Biochemist: The target is a pentacotripeptide-repeat region of a PRORP domain-containing protein from Citrus: MPHRNVVSWTTMISGCAQNGKSKQALSLFNEVRRGRVGLDQVALVSALSACAEIGDLKLGKWIPSYVEEKFSVGREPVLVSLNNALIHMYASCSEIEEAYGLFRKNAEEEYCFLDKHD
The starting design is a minibinder of 94 residues: SSLKEKFEKLFKENPKEFLAAIFSANKGDLPDGKEIIKIAKKILPKAKNISPKAMQALFKAYLKKQLSKISVKELKETGVKLSDKTEKIIKKLN

In silico complex, binder last:
């Protein structure tokens, strides 16, 4: 619907993702992405959850690039739930180095999770 | 606490013996989802705001990567007994 705002789109995407309709959630997400309506972090979390379920790494990798562009210049802080969704998505798609890198940023102690004999 | 420290040393310094210890503790099988979370919490550094779901996925990915680097023969040299199911999984990863 061309008259929907960010909150309305986020509610629909999140509803689909929470009800196991991951393909529908990503279809809605891509529709918003093609439009000029911005994406909030709740929609991004929902899309990442759907990417993890489907194994859509390509779309999953677009989201952190979008986050860096939109939030790295001091707009709003990245939510804990978004960081967790990224870790989960990367790990579920077998991208262990990216997942571990994000995990390390949140650890109290630095620890090499990966085998030193890579 | 002594047992926890021993696991952490094996994890960091000798992944082969760590994997053998995990299989031995789990009757030659890979741990299930709840066991993975318990093991991950003992080994990984304290991480603020990391969800159990993210932790489980990360540790599963770690185990899969380590098992792709090691043969069934190498694991058996530690003295561990593996289930037939586990041997098939490891062979598929290699």
């Amino acid at each position: 619907m061309p008259h929907r705002n960010v909150v309305s789109w986020t509610t629909m995407i999140s509803g689909c993702a929470q009800n196991g309709k991951s393909k529908q959630a990503l279809s809605l997400f891509n529709e918003v992405r093609r439009g000029r309506v911005g994406l909030d972090q709740v929609a991004l979390v929902s899309a990442l959850s759907a990417c993890a379920e489907i194994g859509d790494l390509k779309l999953g990798k677009w989201i952190p690039s979008y986050v860096e562009e939109k939030f790295s210049v001091g707009r709003e802080p990245v939510l804990v739930s978004l960081n967790n969704a990224l870790i989960h998505m990367y790990a579920s798609c077998s991208e262990i180095e990216e997942a571990y890198g994000l995990f390390r940023k949140n650890a109290e102690e630095e620890y090499c999770f990966l085998d030193k004999h890579d | 606490s002594s047992l926890k420290e021993k696991f952490e040393k094996l994890f960091k310094e000798n992944p082969k013996e760590f994997l053998a210890a995990i299989f031995s503790a789990n009757k030659g099988d890979l741990p299930d989802g709840k066991e993975i979370i318990k093991i991950a919490k003992k080994i990984l550094p304290k991480a603020k705001n990391i969800s159990p779901k993210a932790m489980q996925a990360l540790f599963k990915a770690y185990l899969k990567k380590q098992l792709s680097k090691i043969s069934v023969k190498e694991l058996k040299e530690t003295g561990v007994k593996l289930s037939d199911k586990t041997e098939k999984i490891i062979k598929k990863l290699n």
Where do they meet?

Structural biologist: All the structures and binding changes here are computed, not measured. Binder helix 4 and the loop before it lie across two helical stretches of the target. One presents Asn84, Ile87, His88 and Ala91, and the other Ile96, Glu97, Tyr100 and Phe103. The binder also reaches the target's tail, around Tyr111 and Phe113.

Biochemist: The first substitution in the binder is Lys81→Glu. What happens?

Structural biologist: It is predicted to be neutral. Neither side chain keeps a contact with the target from this loop, which probably explains why reversing the charge matters so little. The starting sequence remains the working design.

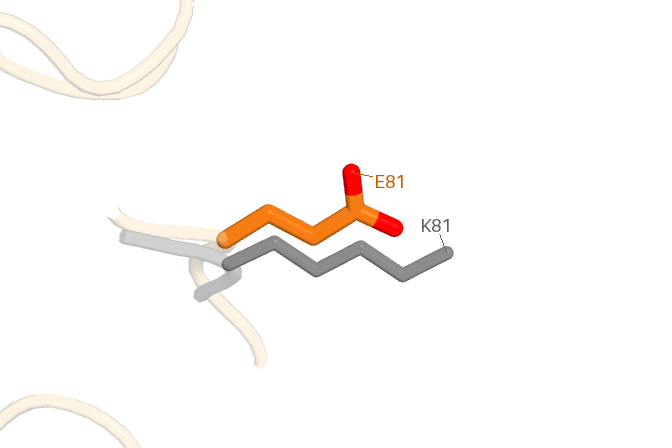
Lys81→Glu, with the old side chain gray and the new one orange; target residues, blue in these close-ups, are too distant to appear. Dashes in these pictures mark polar contacts in a single prediction; some don't hold up in repeat predictions, and the text doesn't count them.

Biochemist: What about Ile50→Ser?

Structural biologist: Predicted affinity decreases. Ile50, in the loop before helix 4, rests against the target's Phe103 and Asn106, whereas the serine variant cannot be placed reliably. A small polar group is presumably poor cover for an aromatic ring. Ile50 stays.

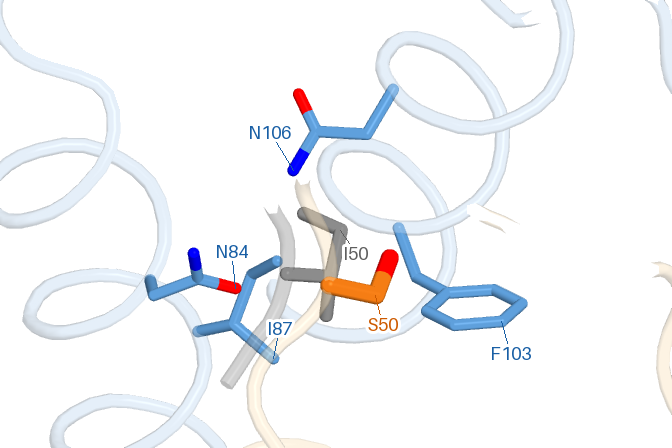
Ile50→Ser beside target Asn84, Ile87, Phe103 and Asn106.

Biochemist: And Ala54→Tyr?

Structural biologist: That is predicted to be severely damaging, so it is dropped. Ala54 points its methyl group from helix 4 at the target's Ile87. With tyrosine the binding arrangement becomes uncertain, plausibly because the ring cannot fit between the helices.

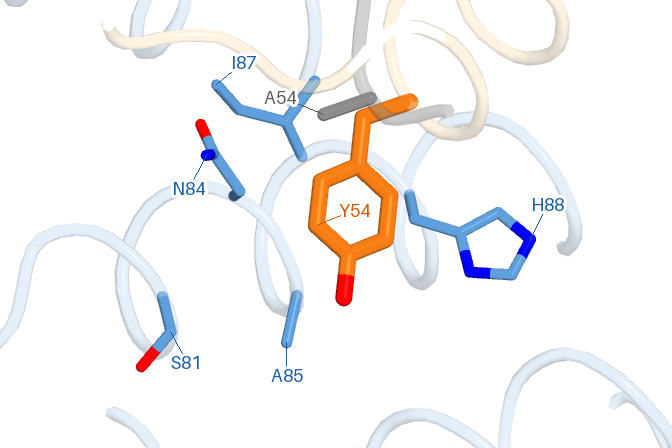
Ala54→Tyr with target Asn84, Ile87 and His88.

Biochemist: The next step combines Glu8→Asp, Glu35→Gln, Gln66→Arg and Lys81→Glu.

Structural biologist: Predicted affinity increases, and all four enter the working design. Glu8, in helix 1, only grazes the target's Tyr111. The binder now shifts, and the shorter Asp8 hydrogen-bonds to target Tyr100 and forms a salt bridge with Arg104. Binder Lys4 also reaches Arg104, and Phe11 meets Ile96 and Tyr100, though Leu58 leaves Tyr100. Positions 35, 66 and 81 have no lasting contacts before or after. Asp8 is the tempting explanation, but this step cannot isolate it.

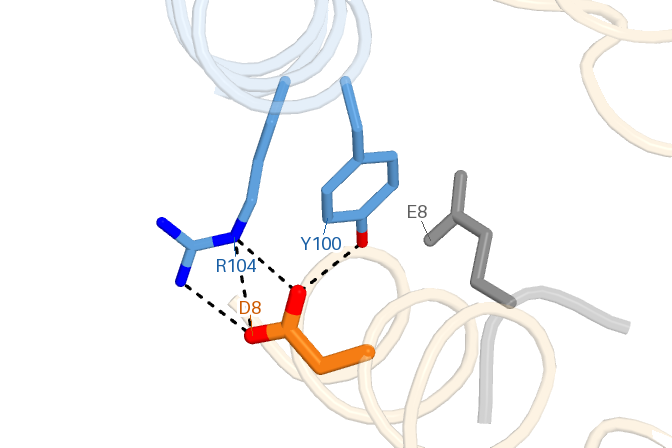
Glu8→Asp with target Tyr100 and Arg104, the old binder overlaid on the new pose.

Biochemist: How does Phe11→His fare?

Structural biologist: It is predicted to be deleterious. Phe11 lies against the target's Ile96 and Tyr100, but histidine holds neither. The binder moves, and although Leu58 regains Tyr100, Asp8 loses its links to Tyr100 and Arg104, and Lys12 leaves Tyr100. A smaller, more polar ring seems to anchor helix 1 less well, so Phe11 is retained.

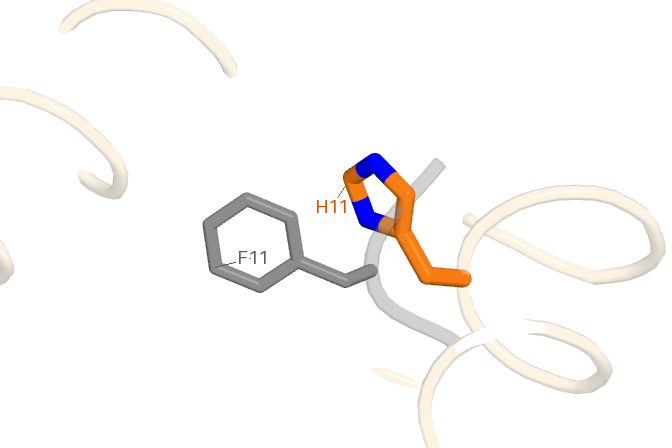
Phe11→His, the old binder overlaid on the new pose, with no target residue near enough to draw.

Biochemist: Now Gln35→Ile, Asn49→Lys, Lys53→Ser and Ala57→Ser together?

Structural biologist: Predicted affinity decreases sharply, and the set is discarded. Position 35 stays out of contact. Lys49, like Asn49, touches target Val80 and bonds to Asn84 and Glu110, though the Glu110 bond now involves backbone. Ser53 nearly loses the target's His88, which Lys53 leans against, while Ser57 adds a hydrogen bond to it. Binder Phe11 leaves Ile96, but Leu44 and Leu58 gain contacts. Less cover over His88 may contribute, yet these mixed changes don't clearly explain so large a loss.

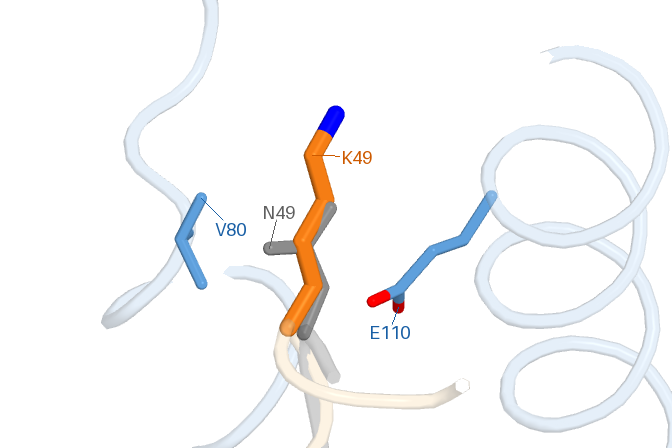
Asn49→Lys with target Val80 and Glu110.

Biochemist: What does Ala57→Ser do alone?

Structural biologist: It is predicted to be tolerated. Serine keeps alanine's contact with target His88 and adds the hydrogen bond, perhaps just repaying the cost of taking its hydroxyl out of water. The previous loss therefore seems to need at least one of the other substitutions. The working design keeps Ala57.

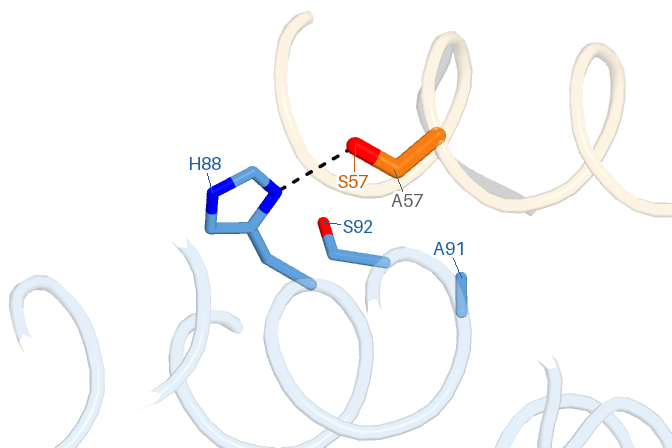
Ala57→Ser with target His88, Ala91 and Ser92.

Biochemist: And Asp8→Leu?

Structural biologist: Predicted affinity is essentially unchanged. Leucine gives up the bonds to target Tyr100 and Arg104 and touches Tyr111 instead. The binder shifts toward the target's tail, with Phe11 trading Ile96 and Tyr100 for Phe113, and Lys12 meeting Tyr111. Helix 1 appears to have an alternative resting place, so Asp8's polar network looks replaceable. Asp8 stays nonetheless.

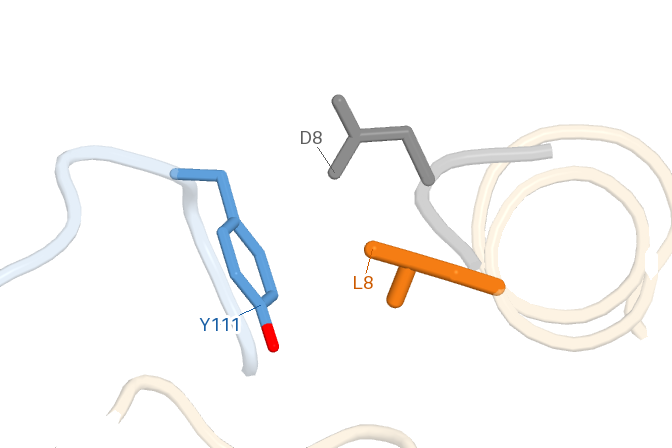
Asp8→Leu with target Tyr111, the old binder overlaid on the new pose.

Biochemist: What comes of Leu44→Tyr?

Structural biologist: The prediction is neutral, and it is not adopted. Either loop residue touches the target's Phe103, suggesting room for different large side chains. Elsewhere, binder Leu58 gains Tyr100, but Lys4 loses Arg104 and Asp8 comes near the similarly charged Glu108.

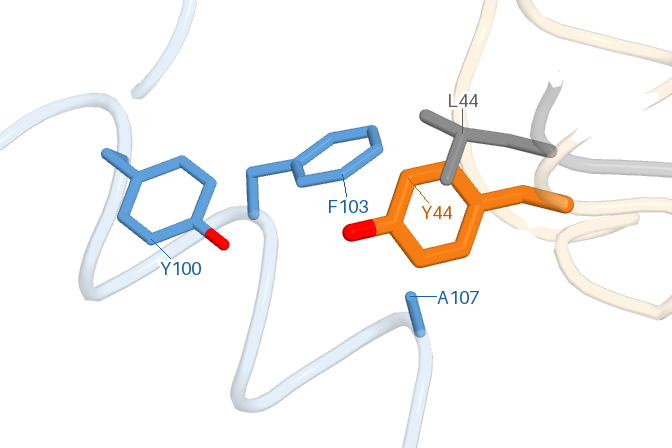
Leu44→Tyr with target Tyr100, Phe103 and Ala107.

Biochemist: How about Ala57→Leu?

Structural biologist: A large decrease in predicted affinity rules it out. Alanine sits against target His88, whereas leucine leaves no dependable model of the complex. Since serine is tolerated here, size is the likely limit.

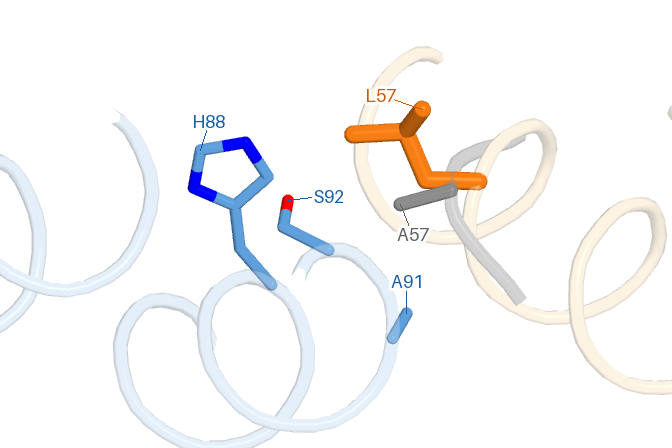
Ala57→Leu with target His88, Ala91 and Ser92.

Biochemist: And Lys12→Trp?

Structural biologist: It is predicted to be tolerated, with no clear gain. Lys12 touches target Tyr100, while the broad tryptophan ring also covers Ile96 and Glu97. The binder shifts, bringing Phe7, Pro45 and Lys46 against the target's tail. More contact need not mean tighter predicted binding, and Lys12 stays.

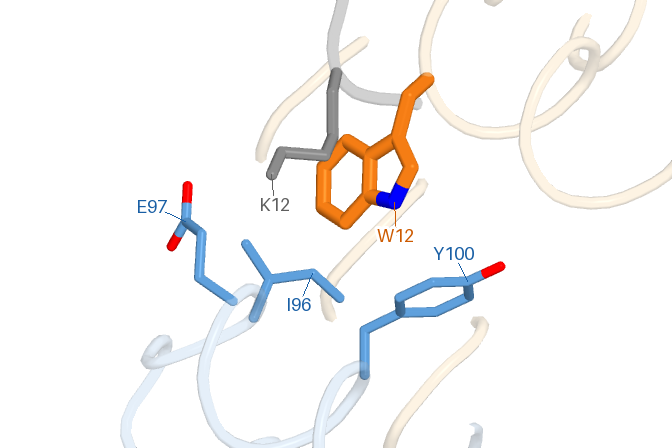
Lys12→Trp with target Ile96, Glu97 and Tyr100.

Biochemist: Next come Ser1→Gly, Leu3→Ile, Asp8→His and Ile50→Tyr.

Structural biologist: Together they are predicted to be strongly deleterious, and none is kept. Beforehand, Ser1 brushes target Tyr111, Leu3 rests on it, Asp8 binds Tyr100 and Arg104, and Ile50 meets Phe103. Afterwards no placement is trustworthy. Tyrosine may crowd position 50, where serine also fares poorly, but the four effects cannot be separated.

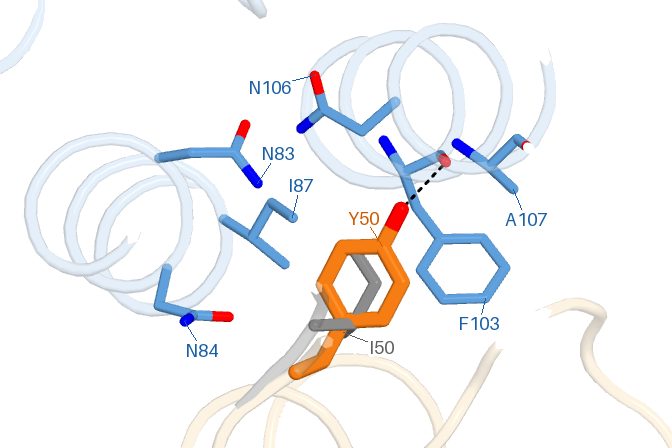
Ile50→Tyr with target Asn84, Ile87, Phe103, Asn106 and Ala107.

Biochemist: What about Ser1→Thr?

Structural biologist: Predicted affinity holds steady. Serine's glancing contact with target Tyr111 disappears, so the binder's first residue seems to contribute little. The working design is unchanged.

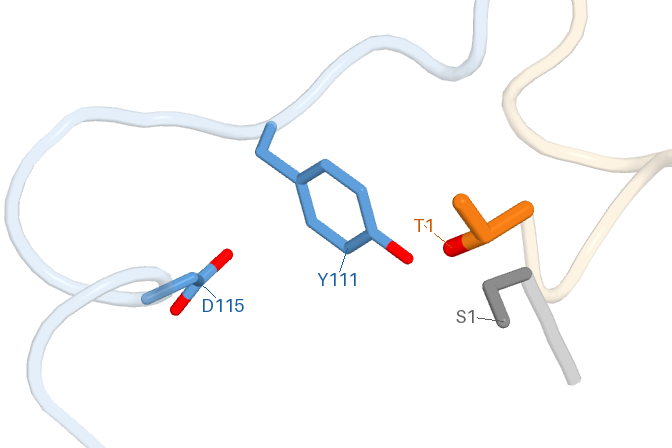
Ser1→Thr with target Tyr111 and Asp115.

Biochemist: And Phe7→Met, Asn49→Val, Lys53→Phe and Ala61→Phe as a group?

Structural biologist: Predicted affinity decreases greatly, so the group is set aside. Phe7 skims target Tyr100, Asn49 engages Val80, Asn84 and Glu110, Lys53 lies against His88, and Ala61 fits against Ala91 and Ile96. The variant's position is unresolved. Lost side-chain hydrogen bonding at 49 or crowding at 61 could be responsible, but neither is isolated.

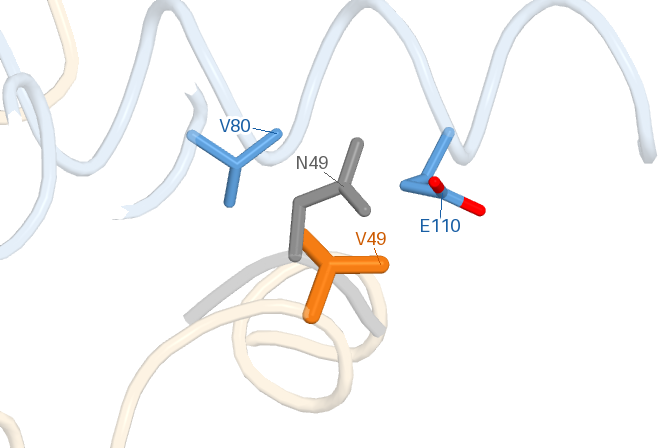
Asn49→Val with target Val80 and Glu110, the variant overlaid on the earlier design's pose.

Biochemist: What does Ala54→Ile do?

Structural biologist: It is predicted to be highly damaging. Alanine nestles against target Asn84 and Ile87, whereas isoleucine touches Asn84 and His88. Binder Leu58 picks up Ile87, but Lys12 leaves Tyr100, and Ser51 loses Asn84, including their backbone hydrogen bond. As with tyrosine, extra bulk seems to spoil a close fit. Ala54 stays.

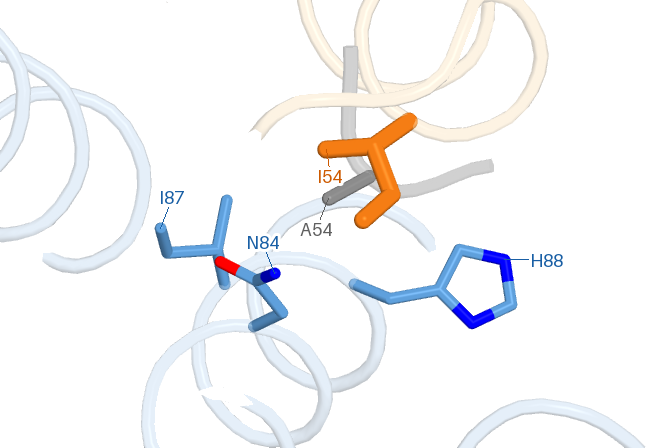
Ala54→Ile with target Asn84, Ile87 and His88.

Biochemist: And Lys65→Glu?

Structural biologist: That is predicted to be beneficial, and it joins the working design. Both side chains reach target Ile96 from helix 4, but glutamate forfeits lysine's salt bridge with Glu97. Binder Leu58 and Tyr62 gain Tyr100 and Phe7 gains Ala107, while Phe11 loses Ile96. The better packing around Tyr100 may outweigh the lost ion pair, though the local contacts alone don't explain the gain.

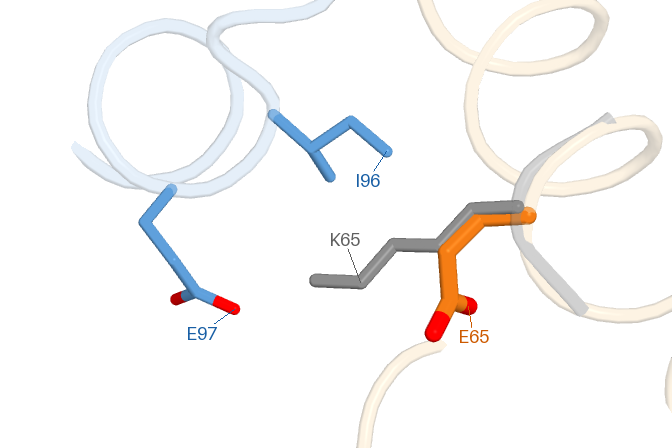
Lys65→Glu with target Ile96 and Glu97.

Biochemist: What about Pro45→Val, Ala47→His, Asn49→Asp and Lys53→His?

Structural biologist: Predicted affinity decreases steeply, and all are rejected. Pro45 has no persistent contact, Ala47 lightly touches target Ala107, Glu108 and Glu110, Asn49 bonds to Asn84 and Glu108, and Lys53 meets His88. No credible arrangement emerges for the variant. Asp49 might be repelled by the acidic target loop, but any of the four could contribute.

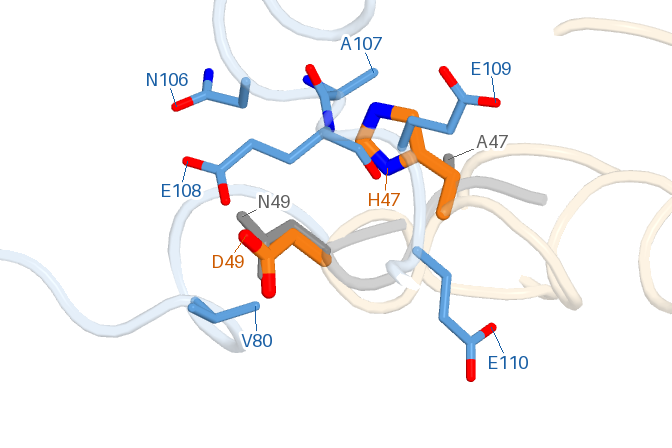
Ala47→His and Asn49→Asp with target Val80 and Asn106 through Glu110, the variant overlaid on the earlier design's pose.

Biochemist: And Ala61→Pro?

Structural biologist: It is predicted to be very deleterious and is not kept. Ala61 touches the target's Ala91, while the proline variant cannot be positioned with confidence. Proline lacks the backbone hydrogen a helix needs, so it probably distorts helix 4.

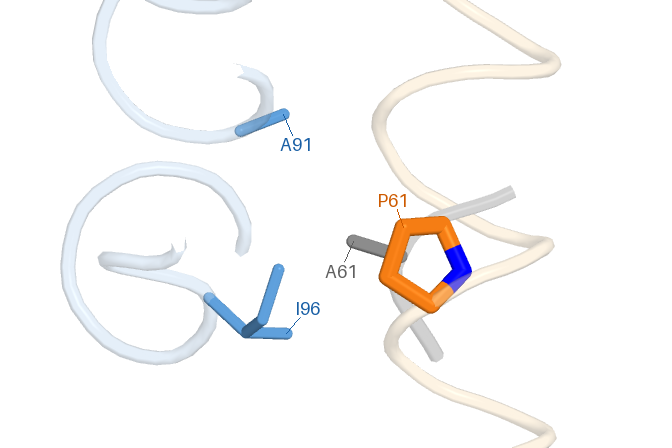
Ala61→Pro with target Ala91 and Ile96.

Biochemist: Which design comes out best overall?

Structural biologist: The one carrying Glu8→Asp, Glu35→Gln, Lys65→Glu, Gln66→Arg and Lys81→Glu. Its predicted affinity is far above the starting design's, and its interface is modelled with confidence.
Its sequence is: SSLKEKFDKLFKENPKEFLAAIFSANKGDLPDGKQIIKIAKKILPKAKNISPKAMQALFKAYLKERLSKISVKELKETGVELSDKTEKIIKKLN

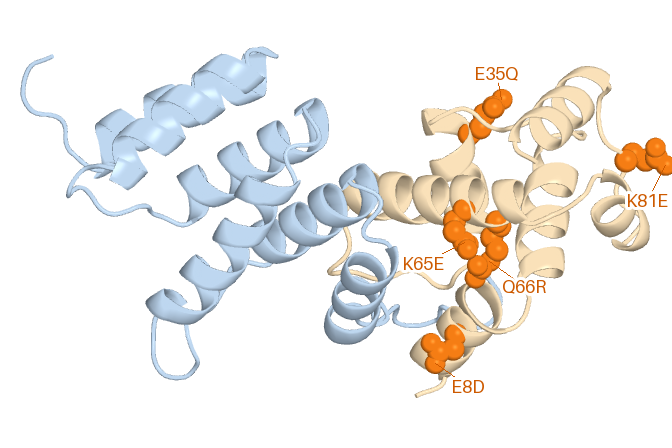
The final complex, with the target pale blue, the binder pale orange and the side chains that differ from the start as orange spheres.

Biochemist: So what does this target want from a binder?

Structural biologist: The predictions favor hydrophobic cover for target Ile96, Tyr100 and Phe103, supplied by binder Phe7, Phe11, Ile50, Met55, Leu58 and Tyr62. Making position 11 or 50 smaller and more polar is disfavored. They also favor small side chains facing target Asn84, Ile87, His88 and Ala91: alanine at binder positions 54 and 61, and alanine or serine at 57. Avoid bulk at 54 and 57, and proline at 61.

Binder Asn49 and Ser51 make backbone hydrogen bonds with target Asn84, and Lys53 covers His88. Keeping them is prudent, although 49 and 53 change only in groups. Around the edge, binder Asp8 pairs with Arg104, Lys12 with Glu97 and Lys48 with Glu108, but positions 8 and 12 accept hydrophobic replacements, and 65 does better with glutamate than lysine. Overall, the predictions favor a snug fit between the helices over simply adding salt bridges or larger side chains.